Student: What chemical problem does this site pose for a binder?

Tutor: The target is an AraC-type arabinose-binding/dimerisation domain-containing protein from Actinomycetes, and the site is mostly beta strands. A binder must satisfy exposed backbone hydrogen-bonding groups while accommodating a mix of greasy and charged side chains. All structures and binding effects here are inferred by computation, not observed.

Student: The target sequence is: MEQPIEGFGVDVATFAARSRIGRHPAQLWQLLAVVSGEGWAAGPDGHAVPLVSGDAVLWEPGEEHASGSSTGMVAVLVQSPVPPVRQPDDSAPPVE

The starting minibinder is: DIYGVLILRLNVIPEGGKVKLILSLIDSGRVLDTATFTIPELDFEKIEKNVRKGFNAFKKKFPDLDDILFTENIKWTKKMVDQ

How do they meet?

Tutor: The binder's opening loop and first strand run antiparallel to the target, pairing with its backbone at Gly22, Arg20, Ala16, Thr14, Val12, Val10 and Phe8. The binder's second helix touches target Thr14.

Student: The first swap is R9Y. Binder Arg9 lies in the first strand, packing against target Asp11 and forming a salt bridge. What happens?

Tutor: This mutant is expected to be a far weaker binder, so Arg9 stays. Tyrosine rests against target Gly9 and Asp11, but the salt bridge is gone. A bulky ring probably makes a poor partner for that carboxylate.

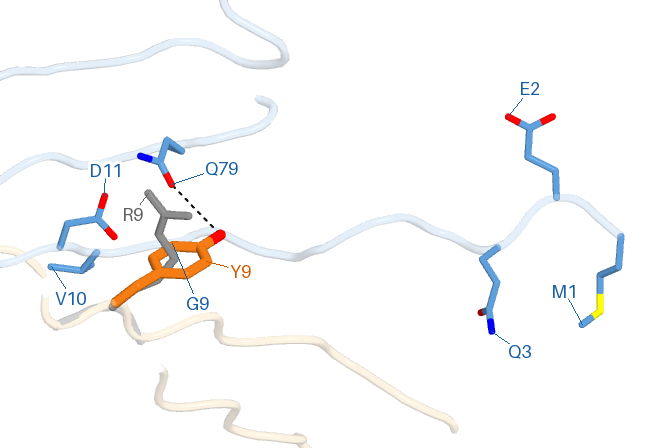
R9Y near target Gly9, Val10 and Asp11, with the old side chain gray, the new one orange and target residues blue. Here and below, any dashes link polar atoms that lie close in one sampled model; the discussion ignores those that don't recur across predictions.

Student: What about K79E? Binder Lys79, in the second helix, has no steady contact with the target.

Tutor: We expect a stronger binder, and it becomes the best design so far. Glu79 makes no steady contact either, so contacts don't explain the gain. Reversing the charge might alter longer-range electrostatics.

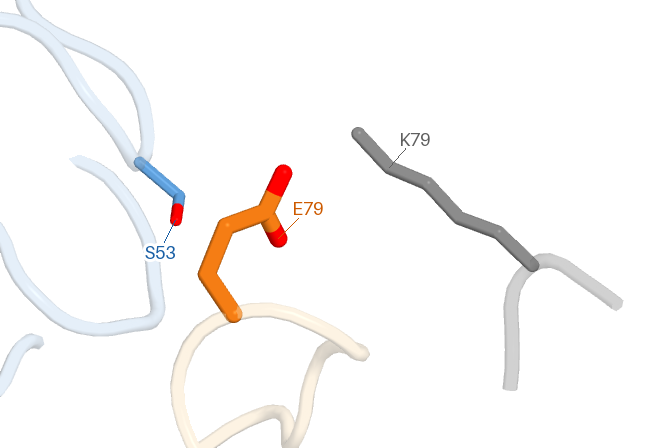
K79E near target Ser53, with the old binder laid onto the new pose.

Student: Keeping Glu79, what do D1Y and L10I do? Binder Asp1, in the opening loop, pairs its backbone with target Gly22, and strand residue Leu10 pairs with target Val10.

Tutor: Together they are expected to make a weaker binder and are dropped. Both backbone bonds survive, and Tyr1 packs against target Ile21, Gly22 and His24. However, the pose shifts and binder Tyr3 loses target Ser19. Either swap could be responsible.

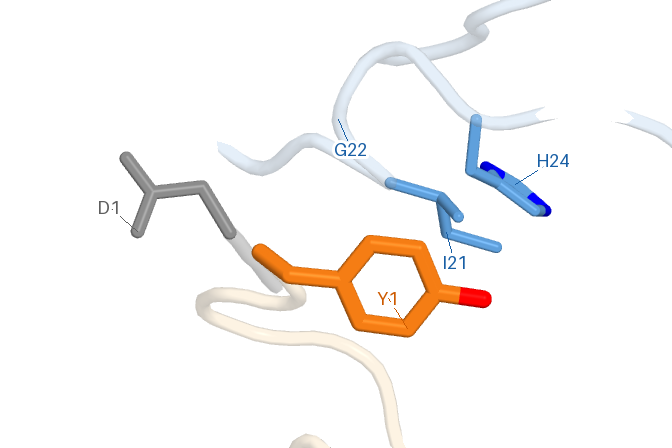
D1Y beside target Ile21, Gly22 and His24.

Student: Next are Y3F and Q83G, both in loops. Binder Tyr3 lies against target Ser19 and Arg20 and pairs with the Arg20 backbone. Binder Gln83 has no lasting contact.

Tutor: The mutant is expected to be about as strong a binder, so neither is kept. Phe3 retains the backbone bond without the packing, and Gly83 adds no contact. The tyrosine's packing seems dispensable.

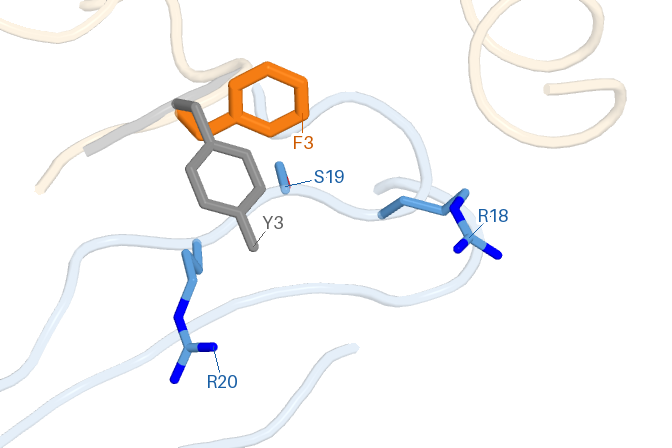
Y3F beside target Arg18, Ser19 and Arg20.

Student: And V5I with E72Y? Binder Val5, in the first strand, nestles against target Phe15 and Ile21, while Glu72 in the second helix touches nothing consistently.

Tutor: A weaker binder is expected, and both are discarded. Yet Ile5 adds target Ser19 and Arg20, Tyr72 meets target Val12 and Val74 and hydrogen-bonds to Thr14, and binder Ile68 also reaches Thr14. The extra bulk may carry a cost, though neither swap can be singled out. More contact need not mean a better fit.

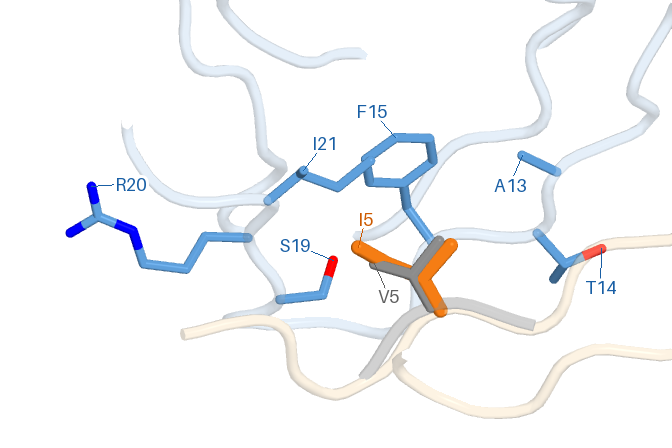
V5I among target Phe15, Ser19, Arg20 and Ile21.

Student: How about Y3T with T36I? Binder Tyr3 has its contacts with target Ser19 and Arg20, and Thr36, in the third strand, has no steady ones.

Tutor: Predicted strength is essentially unchanged, and the best design so far stands. Thr3 keeps only the backbone bond to target Arg20, and Ile36 stays out of contact. That suggests position 3 needs no ring.

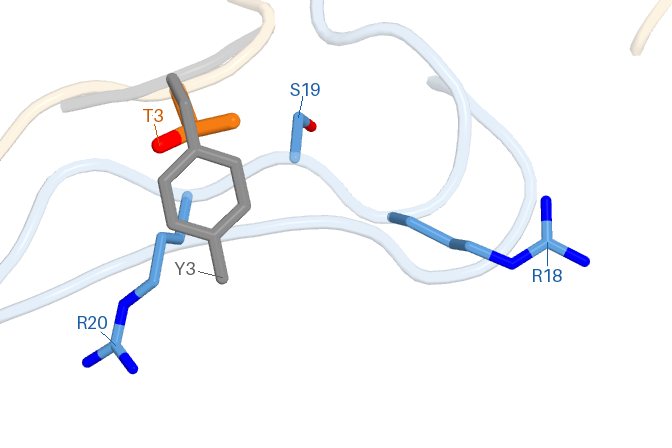
Y3T alongside target Arg18, Ser19 and Arg20.

Student: Then L8F and I74Y? The binder's Leu8 pairs its strand backbone with target Val12, and its Ile74, in the second helix, only grazes target Ser36.

Tutor: This is expected to be neither a stronger nor a weaker binder, so it is set aside. Phe8 preserves the pairing and Tyr74 meets target Ala16. Binder Arg9 gains target Met1, and binder Leu69 gains target Val12 and a backbone hydrogen bond to Thr14. The rings appear tolerated, without net benefit.

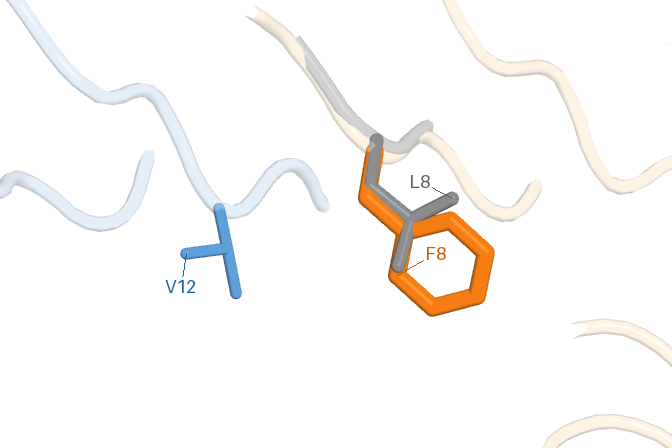
L8F next to target Val12.

Student: What of L10M with N73Y? Binder Leu10 pairs with target Val10, while Asn73 in the second helix has no regular partner.

Tutor: Again we expect a comparable binder, and neither swap goes forward. Met10 holds the pairing, and Tyr73 covers target Val10 and Val12. The pose moves, bringing binder Ile68 to target Val74, and binder Leu69 and Glu72 to target Val12. The added packing may merely offset the cost of rearranging.

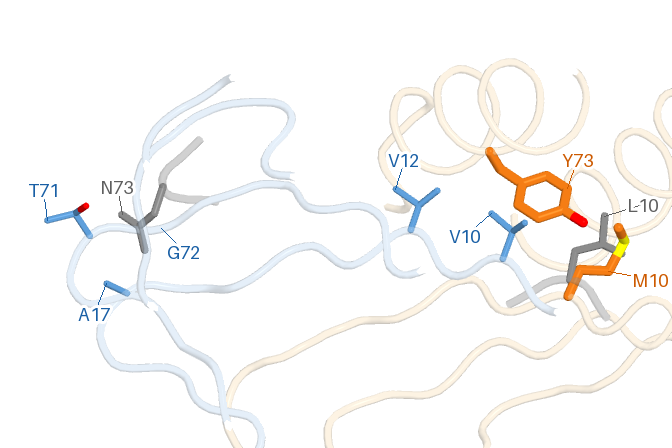
L10M and N73Y with target Val10, Val12 and nearby residues.

Student: Suppose T36I comes with Y3V, replacing the uninvolved binder Thr36 and the tyrosine that lies on target Ser19 and Arg20?

Tutor: Expected binding stays about level, so nothing is adopted. Val3 keeps its backbone bond and packing with target Arg20, Ile36 still has no partner, and binder Glu72 reaches target Ser36. The backbone looks like position 3's main contribution.

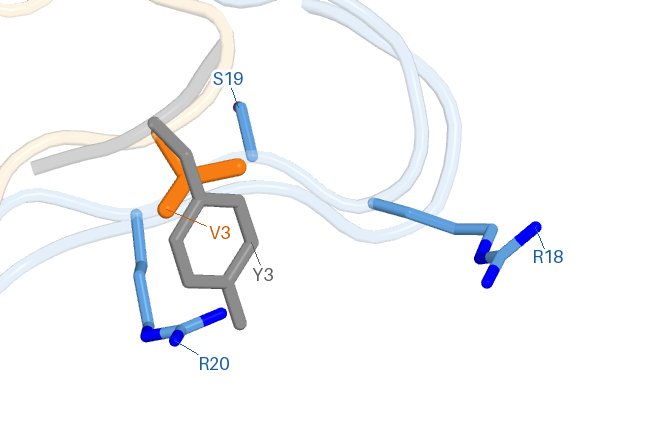
Y3V close to target Arg18, Ser19 and Arg20.

Student: Now G4N and I7H. Binder Gly4, in the opening loop, pairs with target Ala16, and strand residue Ile7 packs against target Asp11 and Ala13.

Tutor: The pair is expected to give a weaker binder and is left behind. Asn4 keeps the pairing and touches target Ser19, which binder Tyr3 loses. His7 has the same partners as isoleucine. Perhaps the loop needs glycine's flexibility, or the strand prefers a greasy, beta-branched residue; the two effects aren't separated.

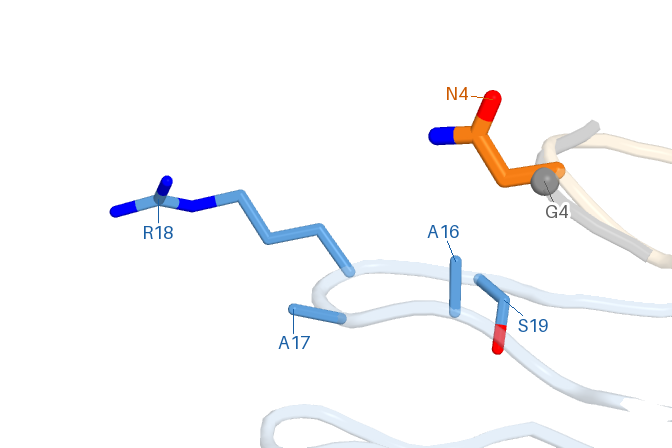
G4N beside target Ala16, Ala17, Arg18 and Ser19.

Student: What does N56E do? Binder Asn56 sits in the first helix, without steady target contact.

Tutor: It is expected to be an equally good binder, roughly, and isn't retained. Glu56 doesn't engage the target either, which fits the lack of effect.

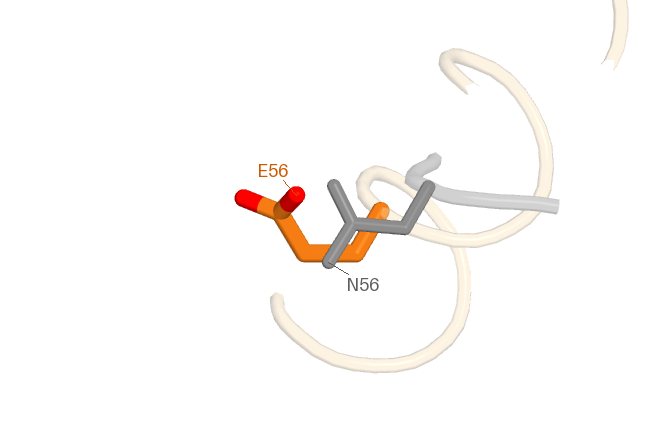
N56E, with no target residue close enough to draw.

Student: And L8P with R9F? In the first strand, binder Leu8 pairs with target Val12, while Arg9 touches target Gln3 and salt-bridges to Asp11.

Tutor: Expect a far weaker binder, so both are rejected. The model cannot place this mutant reliably, leaving no contacts to interpret. Proline lacks the backbone NH used in strand pairing, and phenylalanine offers target Asp11 no polar partner. Either could plausibly do the damage.

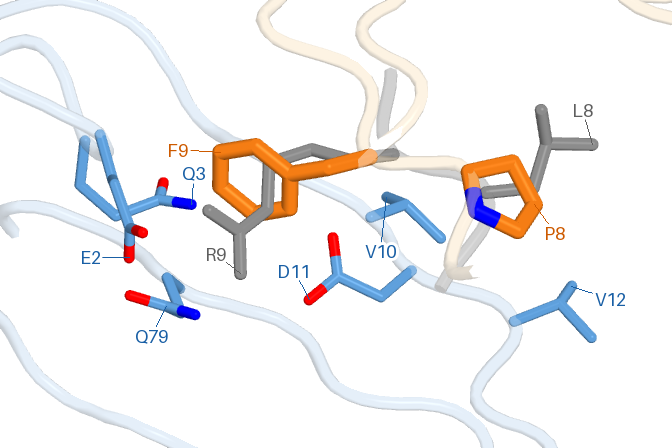
L8P and R9F laid onto the earlier design's pose, near target Gln3, Val10, Asp11 and Val12.

Student: How does E41K fare? Binder Glu41 is a loop residue with no persistent target contact.

Tutor: No real change in strength is expected, and the best design so far remains. Lys41 also makes no contact, so the target may scarcely sense this charge reversal alone.

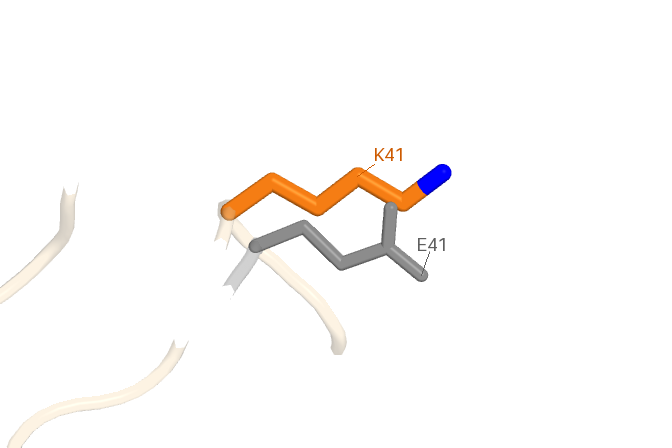
E41K, with no target residue within drawing range.

Student: What if E41K and N56E come together, with neither original binder residue touching the target steadily?

Tutor: That mutant is expected to be a stronger binder and becomes the best design so far, carrying both swaps alongside Glu79. Neither new side chain contacts the target, but the pose shifts. The binder's Leu6 backbone gains a hydrogen bond to target Thr14, and its Leu69 and Glu72 pack against target Val12. Since neither swap helps alone, they may jointly adjust how the binder settles.

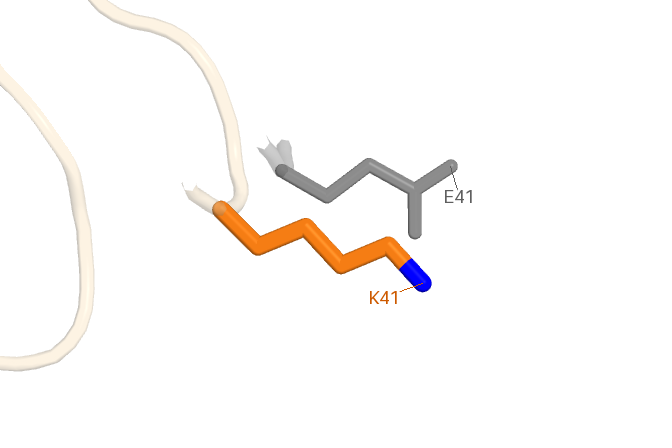
E41K in the combined mutant, with no target residue near enough to show.

Student: From there, what about Y3N and L6V? Binder Tyr3 still meets target Ser19 and Arg20. Leu6, in the first strand, has both backbone pairing and that additional bond with target Thr14.

Tutor: A far weaker binder is expected, so neither stays. Both positions keep their pairing, but Asn3 loses the packing and Val6 the additional bond. As the pose moves, binder Leu69 gains a backbone bond to target Thr14 but loses Val12, and binder Glu72 loses target Val12 and Val35. Position 3's earlier tolerance points toward L6V, although asparagine there isn't tested alone.

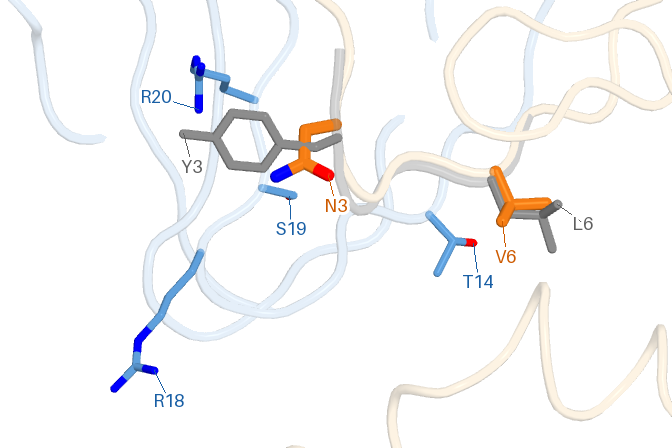
Y3N and L6V with target Thr14, Arg18, Ser19 and Arg20.

Student: And L6H with L42A? Binder Leu6 has those bonds to target Thr14, and Leu42, in a loop, has no stable target contact.

Tutor: This too is expected to be a far weaker binder and is dropped. His6 keeps only the pairing, and Ala42 makes no contact. Binder Trp76 loses target Leu31, and binder Gln83 loses target Val85. Leu6 may help seat the strand and helix together, but trimming Leu42 could also unsettle the fold.

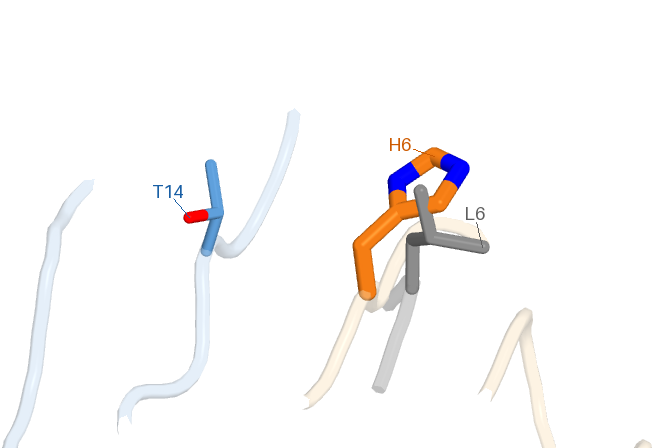
L6H next to target Thr14.

Student: What about R9N, replacing the binder arginine that packs and salt-bridges with target Asp11?

Tutor: We expect a binder of similar strength, so Arg9 remains. Asn9 packs against target Asp11 and hydrogen-bonds to it. Given the tyrosine result, a well-placed polar partner seems to matter more than positive charge.

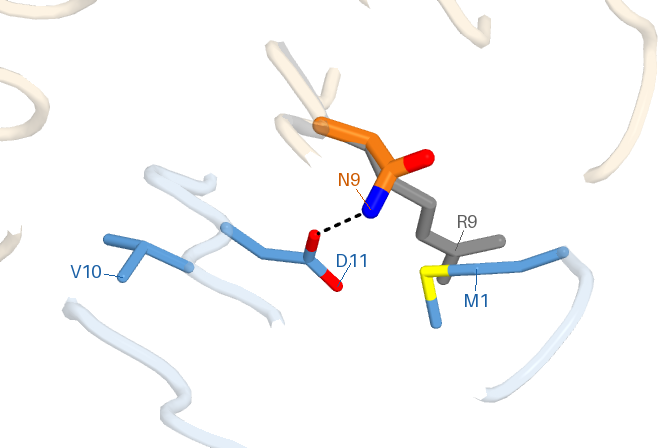
R9N near target Met1, Val10 and Asp11.

Student: Which design is best overall?

Tutor: The one carrying E41K, N56E and K79E is expected to be a far stronger binder than the start. Its interface is confidently predicted, although none of the three swaps touches the target steadily.

Its sequence is: DIYGVLILRLNVIPEGGKVKLILSLIDSGRVLDTATFTIPKLDFEKIEKNVRKGFEAFKKKFPDLDDILFTENIKWTKEMVDQ

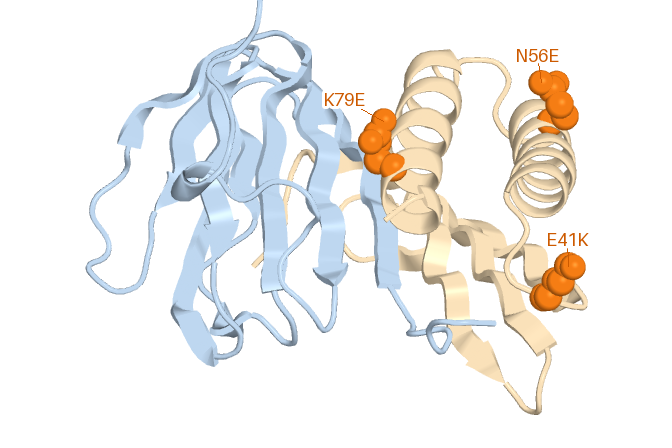
The final complex, with the target pale blue, the binder pale orange and side chains that differ from the start as orange spheres.

Student: So what does this target want from a binder?

Tutor: The predictions favor continuous backbone pairing through binder positions 1, 3, 4, 6, 8, 10 and 12. Along that stretch, hydrophobic Ile2 and Val5 cover target Ile21, with Val5 also on Phe15, and Ile7 meets target Asp11 and Ala13. Position 9 suits a hydrogen-bond donor such as arginine or asparagine facing target Asp11, while position 3 accepts several side chains.

The second helix supplies largely hydrophobic packing: binder Leu69, Glu72 and Asn73 lie on target Val12, Trp76 on target Leu31, Ala33, Val76 and Val78, and Met80 on target Phe8 and Val78.

The predictions also favor retaining binder Glu79, and Lys41 with Glu56. They argue against aromatic rings at position 9 and, less firmly because the swaps come in pairs, against proline in the paired strand, replacing Leu6, changing Gly4 with Ile7, or adding bulk merely to gain contacts.